Variants of an antibody Fv against a bacterial ribosomal subunit interface protein

The target was a bacterial ribosomal subunit interface protein: MIININAKGVDLTEALKKYVTEKVESLQKFYENIQQADIEIGKRSEHHNKGKIFYTKVNLFVPSTTVRMEKDAEDLYKSIDKAKDHLKVELEKMKEKQRQTDREEIRDNKEYCLEDEY

The starting Fv, numbered sequentially along each chain, was: VH: EVQLVESGGGLVQPGGSLRLSCAASGFTFSGYSMNWVRQAPGKGLEWVGEIRYELYSYTTHYAESVKGRFTISRDDSKNSLYLQMNSLKTEDTAVYYCARDKTGPDLSSDSDGDSAPWGQGTTVTVSS VL: DIVMTQTPLSLSVTPGQPASISCKSSQSVGESDDDIDLNWVLQKPGQSPQRLIYEVPLRFSGVPDRFSGSGSGTDFTLKISRVEAEDVGVYYCMQDYNIDTFGQGTKLEIK

Here is the predicted structure of the unmutated complex.
């Protein structure tokens, strides 16, 4: 997986780069062939309720589509975790949809073969 | 193994003071915000307050019911969280739990599914 | 402070049957329908509290999928699709959008 990280209004330290990279790379366990992740992490200039001024935006590129996620939090690490955790849920939903489609195709092929045997 | 162990509870008279401690192990304590939560006998859970970590200047927040009487502090070199309770009232009688925030510098396997444990609690009784 | 109100306060369920717990907040606990700072916590008898749901509808790892959280605005629900004996205890909703507050708790018992 190719990982590109851009920071706005925050210092992109080596510790922060490592944290983001490892969290986003962990998503490969839940979906095959994640090709690239474009990540933006930053601080908004506007006041938010409870001080949710930090955000993480992730675009995951898979062969069929791009999965997008953006989450705000009161601290930068929380925004990263939030984005990763919600992406995991989306990837699991996409994988389950594919499994269900595959099961329907297998059932249809079985019935076609039974009709031929007569 | 992530562990939190509260101590320092006891019997104290109204108007007295008590200091609770929470000893942390199994994680990088200095990188987590920490919370105190209490439960009065036969009652529900009540958040007491939080202390954030060094990146956020150890900022604290308190429930209105304890503001001005309780002080949360931490010593990252000793992996310890503290709750200083002053001007204690009978309604402060409770089991006190420390709890780690979910988010921090430690990486787990492919999920942060560690439920971020609570300690076993320490009992404070305020009565004459 | 944001007030969290749970209903019912007590619930008796036959094993294998579903259970549903409502939590209402006095004001919004999120920035949007996709960004909700609502959590669920279980306290089993004689134990410390344990986390079930965070940022509705996310489950903590190790929490069975028979537990699901839902809701938006000010109305939230925890559902247990098939109640088991190990599910007994007191369930709390909790918001951490603005100064953390808990609901009163819902005691779940087996019939």
């Amino acid at each position: 997986m190719i990982i590109n990280i851009n920071a706005k209004g925050v210092d992109l330290t080596e510790a922060l780069k490592k944290y983001v990279t490892e969290k986003v790379e962990s998503l490969q366990k839940f979906y095959e062939n994640i090709q690239q992740a474009d990540i933006e992490i930053g601080k908004r200039s506007e006041h938010h309720n409870k001080g949710k001024i930090f955000y993480t935006k992730v675009n995951l590129f898979v062969p069929s589509t791009t999965v997008r996620m953006e989450k705000d939090a009161e601290d930068l690490y929380k925004s990263i975790d939030k984005a990763k955790d919600h992406l995991k849920v989306e990837l699991e939903k996409m994988k389950e949809k594919q499994r269900q489609t595959d099961r329907e195709e297998i059932r249809d092929n079985k019935e076609y073969c039974l009709e031929d045997e007569y | 193994e992530v562990q939190l162990v509260e101590s320092g509870g006891g019997l104290v008279q109204p108007g007295g003071s008590l200091r609770l401690s929470c000893a942390a192990s199994g994680f990088t304590f200095s990188g987590y915000s920490m919370n105190w939560v209490r439960q009065a006998p036969g009652k529900g859970l009540e958040w007491v307050g939080e202390i954030r970590y060094e990146l956020y200047s150890y900022t604290t927040h308190y429930a209105e019911s304890v503001k001005g009487r309780f002080t949360i502090s931490r010593d990252d070199s000793k992996n310890s969280l503290y709750l200083q309770m002053n001007s204690l009232k009978t309604e402060d009688t409770a089991v006190y739990y420390c709890a780690r925030d979910k988010t921090g510098p430690d990486l787990s396997s492919d999920s942060d599914g560690d439920s971020a444990p609570w300690g076993q609690g320490t009992t404070v009784t305020v009565s004459s | 402070d944001i007030v969290m109100t749970q209903t019912p306060l007590s619930l008796s369920v036959t094993p294998g049957q579903p259970a549903s717990i409502s939590c209402k907040s006095s004001q919004s606990v999120g920035e949007s329908d996709d960004d909700i700072d609502l959590n669920w916590v279980l306290q089993k008898p004689g134990q410390s509290p344990q986390r079930l749901i965070y940022e509705v509808p996310l489950r903590f790892s190790g929490v069975p999928d028979r537990f699901s959280g839902s809701g938006s605005g000010t109305d939230f629900t925890l559902k247990i699709s098939r109640v088991e004996a190990e599910d007994v205890g007191v369930y709390y909703c909790m918001q951490d959008y603005n100064i953390d507050t808990f609901g009163q708790g819902t005691k779940l018992e087996i019939k």

Every structure and effect on binding described here was computed, and none was measured.

Mutant 1. Heavy R52S with light Y97N ranked lower than the starting design, which remained the current lead. Heavy Arg52 in CDR-H2 had grazed target Glu74, and light Tyr97 in CDR-L3 had rested against target Lys52. With both shortened, the Fv could not be placed reliably. Lost reach and packing surface were plausible causes, but the effects of the two edits could not be separated.

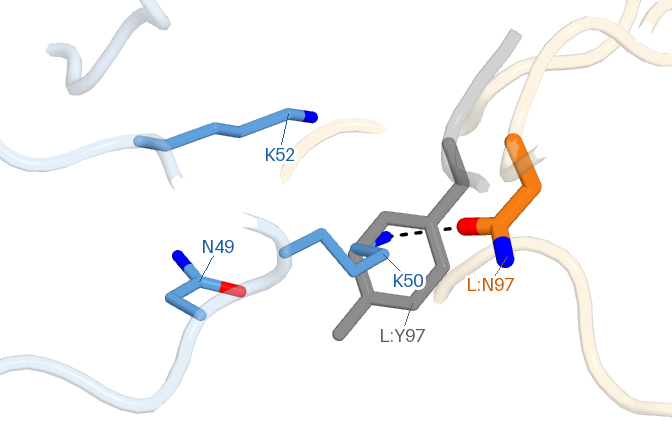
Light Y97N is shown with the old side chain gray, the new one orange, and target Asn49, Lys50 and Lys52 blue. The close-ups each come from a single predicted structure, whose polar contacts are dashed; the text goes by what most predictions agree on, which may be fewer bonds.

Mutant 2. Light E31H, in CDR-L1, reduced predicted binding. The glutamate had made marginal contact with target Asn49 and Lys52, and the mutant's binding mode was uncertain. Removing an acid near a lysine may have cost an attraction that this version of the Fv could not spare.

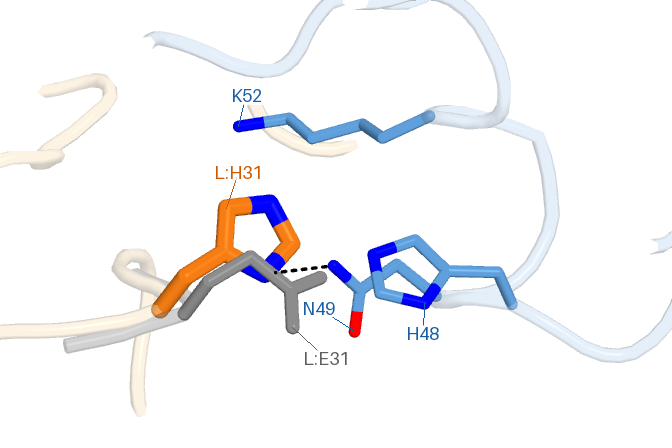
Light E31H is shown near target His48, Asn49 and Lys52.

Mutant 3. Heavy D110F combined with light L58N underperformed in silico. Heavy Asp110 in CDR-H3 had only brushed target Lys84, whereas light Leu58 in CDR-L2 had lain against Asp85, His86 and Val89 on a target helix. No dependable complex emerged. A polar asparagine probably suited that patch less well than leucine, although the new phenylalanine could also have been responsible.

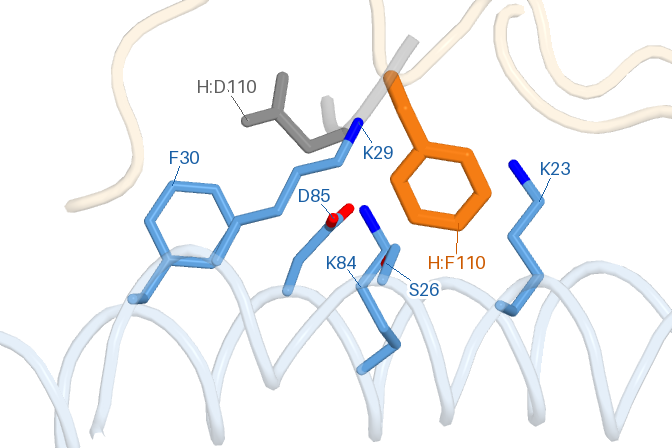
Heavy D110F, laid onto the earlier design's pose, is shown with nearby target residues including Phe30, Lys84 and Asp85.

Mutant 4. With heavy Y53K, the Fv was expected to be a weaker binder. This CDR-H2 tyrosine had lightly touched target Asp75 and Tyr77. Although lysine could in principle pair with the aspartate, the mutant had no well-defined placement, and the tyrosine's faint contacts did little to explain the loss.

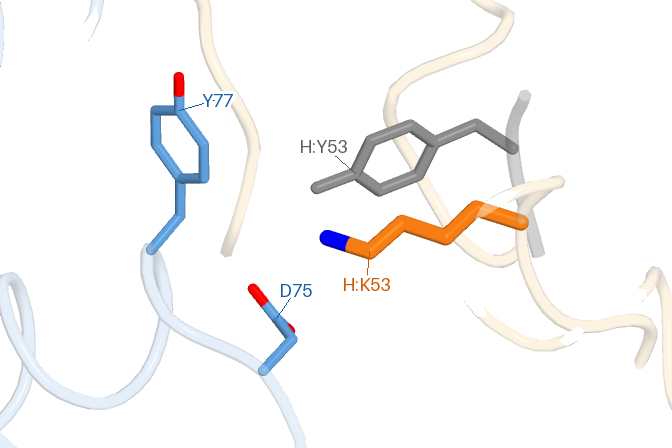
Heavy Y53K is shown beside target Asp75 and Tyr77.

Mutant 5. Heavy L55K, also in CDR-H2, ranked below the current lead. The leucine had just reached target Tyr77, and its replacement left the docking uncertain. A charged group may have been costly to desolvate at this partly aromatic edge, but no modelled contact established that.

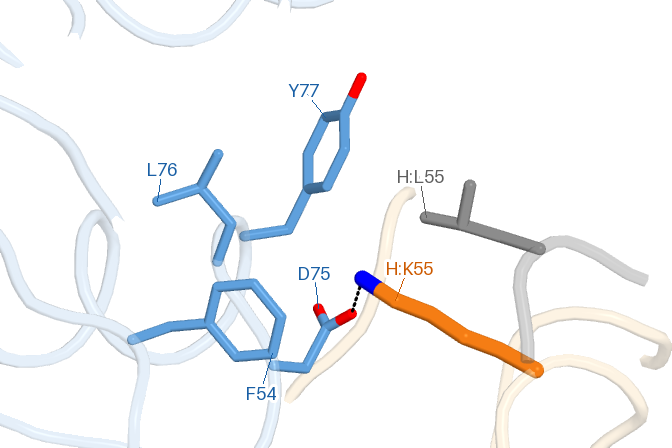
Heavy L55K is shown with target Phe54, Asp75, Leu76 and Tyr77.

Mutant 6. Light N98D improved predicted binding, and this mutant became the current lead. The CDR-L3 asparagine had lacked a consistent partner, while the aspartate made light contact with target Asn49 and Lys50. Since the two side chains are nearly the same size, attraction to this lysine-rich loop was the likely benefit. Elsewhere, heavy Arg52 settled against target Glu74, although heavy Asp101 and light Glu31 came close to like charges at target Glu74 and Asp72, respectively.

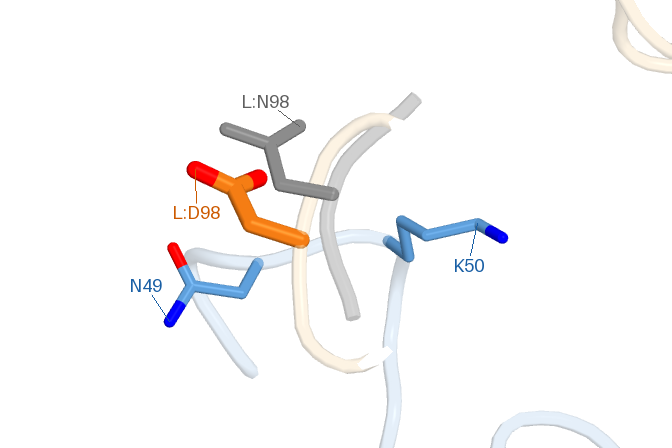
Light N98D is shown beside target Asn49 and Lys50.

Mutant 7. Light D35Y was predicted to destabilize the complex severely. In CDR-L1, Asp35 had packed against target Lys71, formed a salt bridge with target Lys82 and hydrogen-bonded to the backbone of target Asp72, despite that residue's like charge. The mutant could not be positioned with confidence. A bulky neutral ring presumably could not replace a compact carboxylate in this polar network.

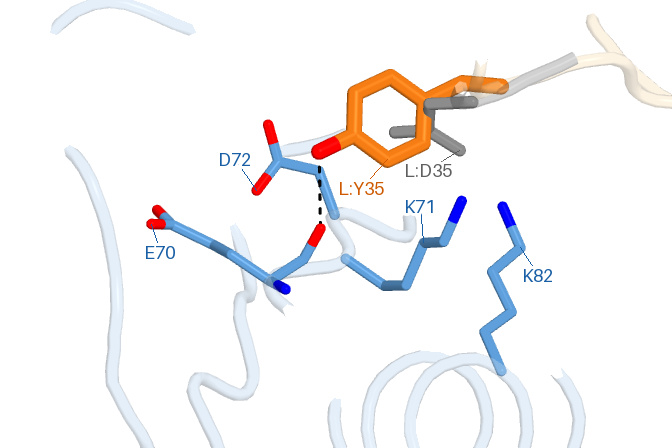
Light D35Y is shown among target Glu70, Lys71, Asp72 and Lys82.

Mutant 8. Heavy L107T and G113H, both in CDR-H3, left predicted binding essentially unchanged and were not kept. Leu107 had leaned on target Tyr19, whereas threonine skimmed target Lys23 and Asp81. The histidine just reached target Asp85, where glycine had made no lasting contact. Heavy Ser109 gained packing against target Lys23, but heavy Gly104 lost its backbone hydrogen bond to target Tyr19, and light Tyr97 left target Lys52. Gains and losses appeared to cancel.

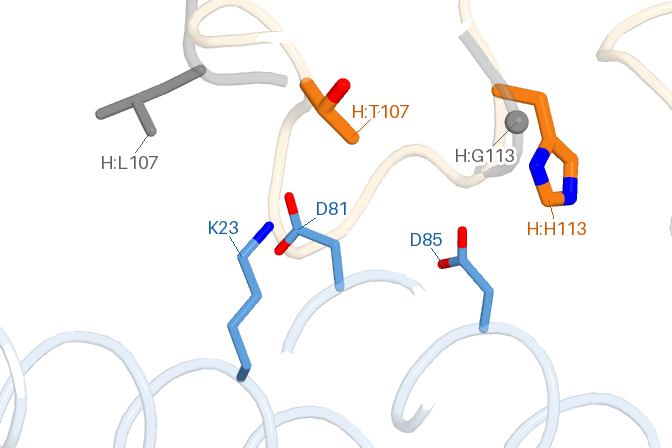
Heavy L107T and G113H are shown near target Lys23, Asp81 and Asp85, with the old binder laid onto the new pose.

Mutant 9. Heavy L55W underperformed the current lead in silico. Leu55 had no persistent contact in that design, while tryptophan packed against target Phe54. The added aromatic contact did not explain the decline, and it illustrated that touching more of the target need not improve a design.

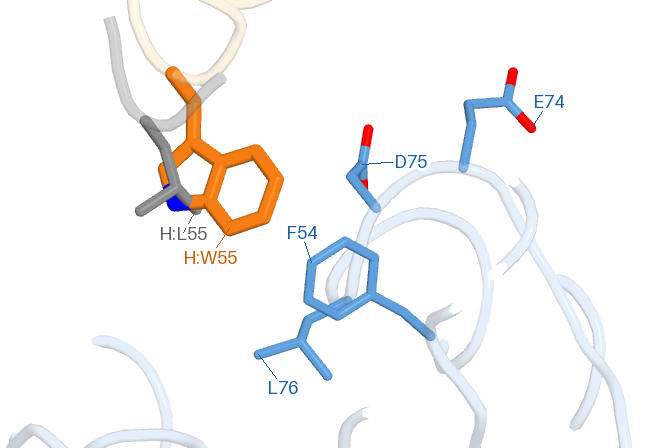
Heavy L55W is shown with target Phe54, Glu74, Asp75 and Leu76.

Mutant 10. Light D34N ranked about level with the current lead, which stayed in place. Both residues at this CDR-L1 position hydrogen-bonded to target Lys71 through their own backbone. An interaction made by the main chain can survive a change of side chain, which probably made this charge dispensable.

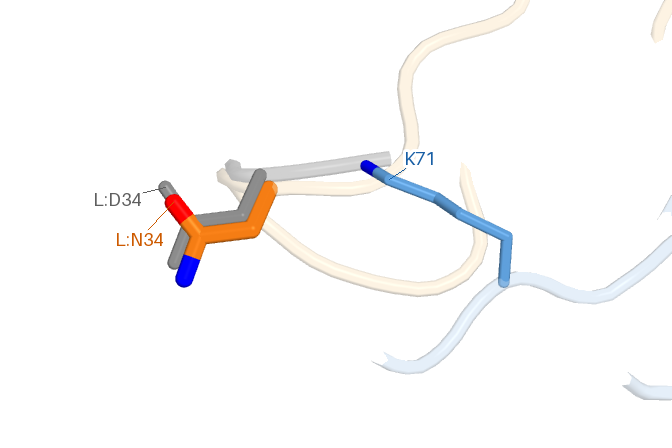
Light D34N is shown beside target Lys71.

Mutant 11. Light E31H, now made alongside light Asp98, ranked far higher and was carried forward. Glu31 had pressed against target Asp72, placing two acids together. Histidine kept that packing without the like charge and also contacted target Lys52. Light Asp35 gained a salt bridge to target Lys71, while light Tyr97 lost its contact with target Lys52. Only light N98D distinguished this sequence from mutant 2, suggesting that Asp98 had settled the Fv where relieving the repulsion could pay off.

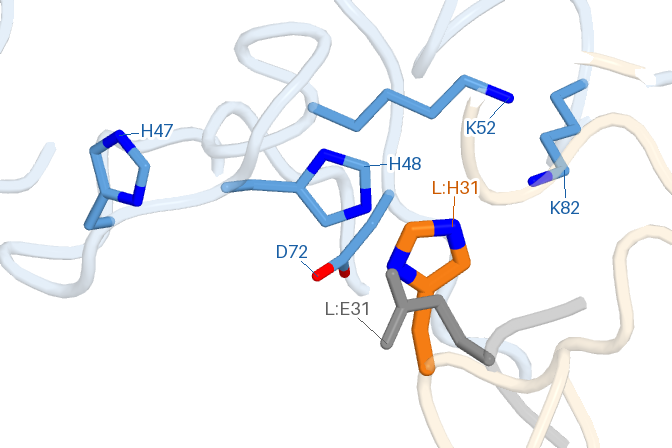
Light E31H is shown with target His47, His48, Lys52, Asp72 and Lys82.

Mutant 12. Heavy Y56S with light H31L made no clear difference to predicted binding, and neither edit was retained. Tyr56 in CDR-H2 had packed against target Glu74 and Asp75 and hydrogen-bonded to their backbone, whereas serine kept only the Asp75 packing. Light Leu31 held on to target Asp72 but not Lys52, and the salt bridge from light Asp35 to target Lys71 disappeared. The contacts did not reveal why these losses were tolerated.

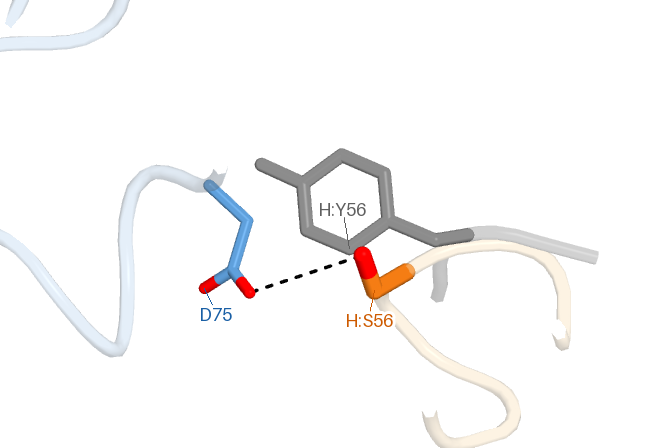
Heavy Y56S is shown beside target Asp75, with the old binder laid onto the new pose.

Mutant 13. Light D35E sharply reduced predicted binding. Asp35 had been bridging target Lys71 and Lys82 while bonding to the backbone of target Asp72, and with glutamate no reliable arrangement was found. Because the edit preserved the charge and added just a methylene group, the site appeared to require the short reach of aspartate, in keeping with the result for tyrosine.

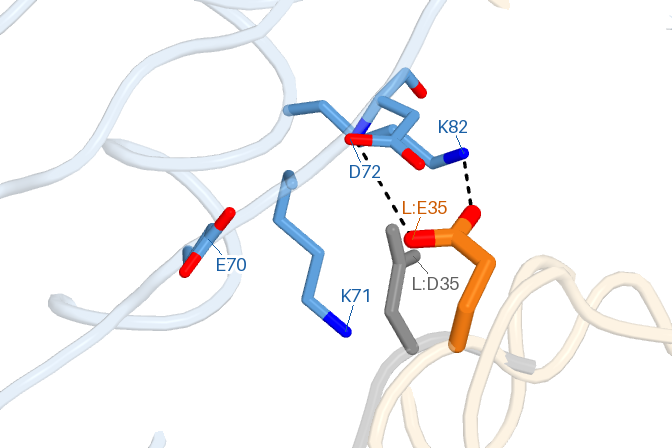
Light D35E is shown among target Glu70, Lys71, Asp72 and Lys82.

Mutant 14. Heavy E50F and S108Q together roughly matched the current lead in silico and were set aside. In CDR-H2, the salt bridge from Glu50 to target Lys50 gave way to a glancing phenylalanine contact. In CDR-H3, glutamine brushed target Lys23, where serine had no regular partner. Heavy Tyr56 lost its packing against target Glu74. Possible compensation came at target Lys50, which gained a hydrogen bond with the light Asp96 backbone and no longer lay near the positive charge of heavy Arg52.

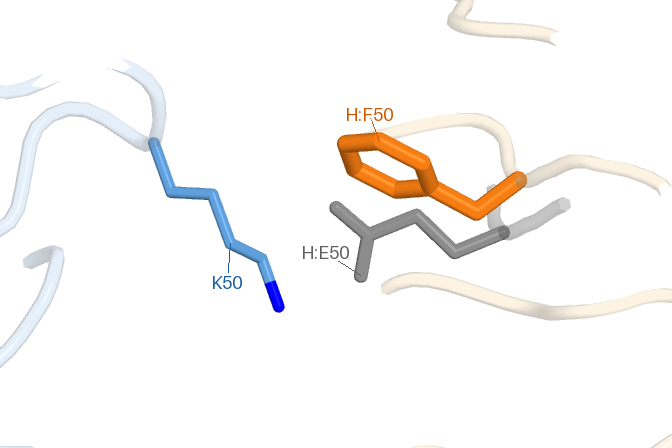
Heavy E50F is shown beside target Lys50.

Mutant 15. Heavy Y56L with heavy D106P was expected to be a stronger binder and became the current lead. Leu56 retained packing against target Glu74 without the tyrosine's hydrogen bonds. In CDR-H3, Pro106 lay against target Tyr77, where aspartate had made no stable contact. The Fv shifted, bringing heavy His61 onto target Lys50, light Tyr97 onto target Lys52, and the light Glu55 backbone into a hydrogen bond with target His86. Heavy Arg52 escaped the like charge of target Lys50, and heavy Thr103 left target Asp81. Proline often packs well on aromatic rings, but neither edit could be credited alone.

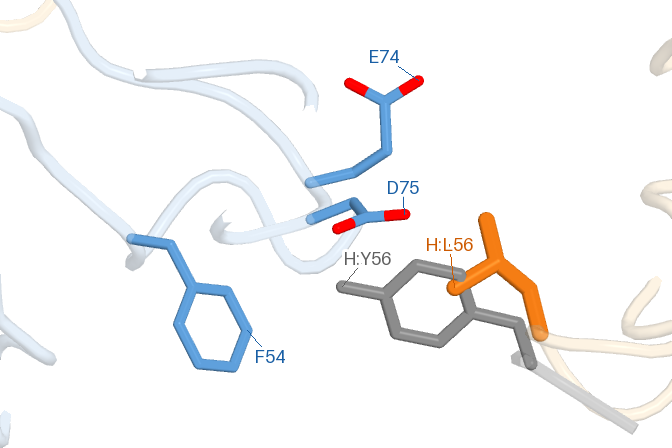
Heavy Y56L is shown with target Phe54, Glu74 and Asp75.

Mutant 16. Light H31L, this time on its own, ranked lower and was dropped. In the shifted complex, His31 had hydrogen-bonded to target Arg44 and packed against both Arg44 and Asp72. Leucine kept only the Asp72 contact, and light Tyr97 came away from target Lys52. The Arg44 bond had not been there to lose in mutant 12, which may explain why leucine was tolerated then, although a second edit clouded that comparison.

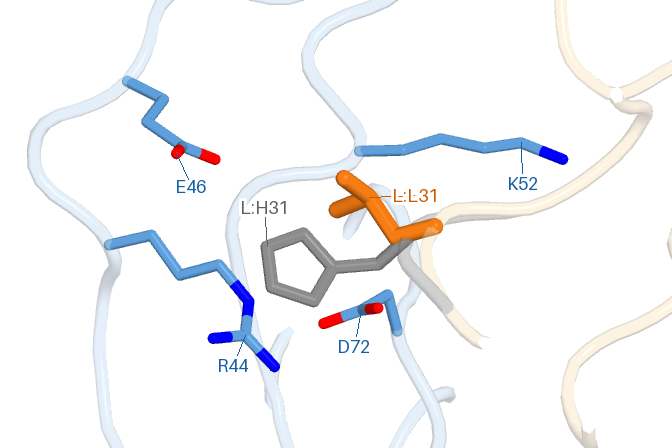
Light H31L is shown with target Arg44, Glu46, Lys52 and Asp72.

Mutant 17. Light Y97L and I99F, both in CDR-L3, were predicted to destabilize the complex greatly. Tyr97 had packed against target His48 and Lys52, with its backbone hydrogen-bonded to His48, whereas leucine merely grazed target Lys50 and Lys52. Phe99 lost the isoleucine's slight contact with target Lys50. The Fv moved, and heavy Leu55, Leu56 and Lys102 engaged target Tyr77, Asp75 and Asp85, respectively. These gains apparently could not offset the loosened loop and the lost contacts of heavy Tyr53, heavy His61 and light His31 with target Lys78, Lys50 and Arg44. Neither edit was tested separately.

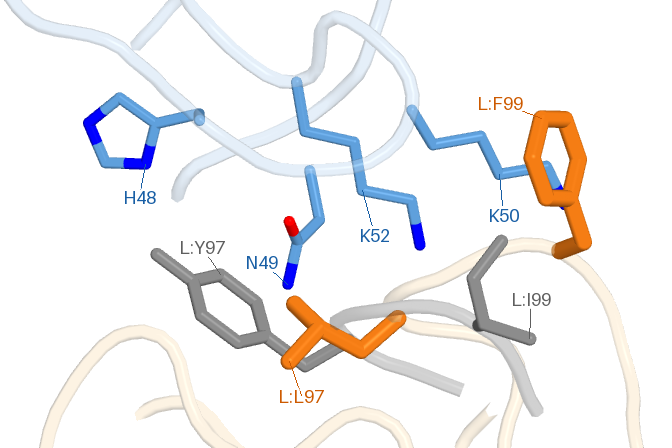
Light Y97L and I99F are shown with target His48, Asn49, Lys50 and Lys52.

The best design overall was mutant 15, which carried light E31H and N98D with heavy Y56L and D106P. It ranked far higher than the start and had a confidently predicted interface. Its sequence was: VH: EVQLVESGGGLVQPGGSLRLSCAASGFTFSGYSMNWVRQAPGKGLEWVGEIRYELLSYTTHYAESVKGRFTISRDDSKNSLYLQMNSLKTEDTAVYYCARDKTGPPLSSDSDGDSAPWGQGTTVTVSS VL: DIVMTQTPLSLSVTPGQPASISCKSSQSVGHSDDDIDLNWVLQKPGQSPQRLIYEVPLRFSGVPDRFSGSGSGTDFTLKISRVEAEDVGVYYCMQDYDIDTFGQGTKLEIK

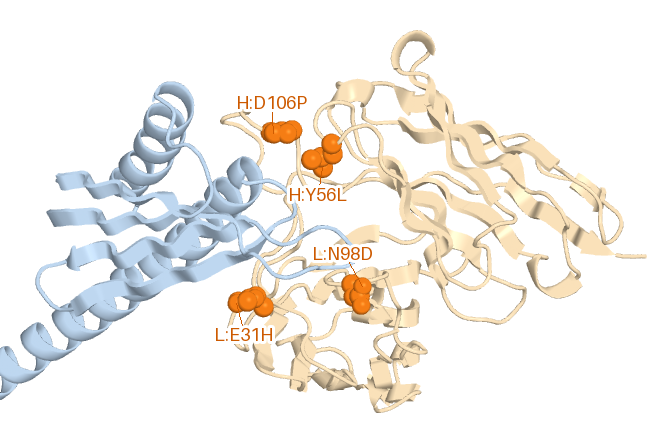
The final complex is shown with the target pale blue, the binder pale orange and the side chains that differ from the start as orange spheres.

The predictions favored a binder that met the target's lysines with well-placed acids: light Asp35 at Lys71 and Lys82, light Asp37 at Lys52 and Lys82, and light Asp98 and Asp100 along the loop bearing Asn49 and Lys50. Once light Asp98 was present, light position 31 was best served by histidine, which could sit beside target Asp72 and, in the final pose, bond to target Arg44. The acids at light 34 and heavy 50 appeared less important.

Around this polar core, the favored packing came from light Tyr97 on target His48 and Lys52, light Leu58 on the target helix around His86, and heavy Leu56 and Pro106 on target Glu74 and Tyr77, although the evidence for each came from paired edits. The predictions argued against a longer or bulkier residue at light 35, lysine at heavy 53 or 55, tryptophan at heavy 55, and combinations that removed light Tyr97 or Leu58.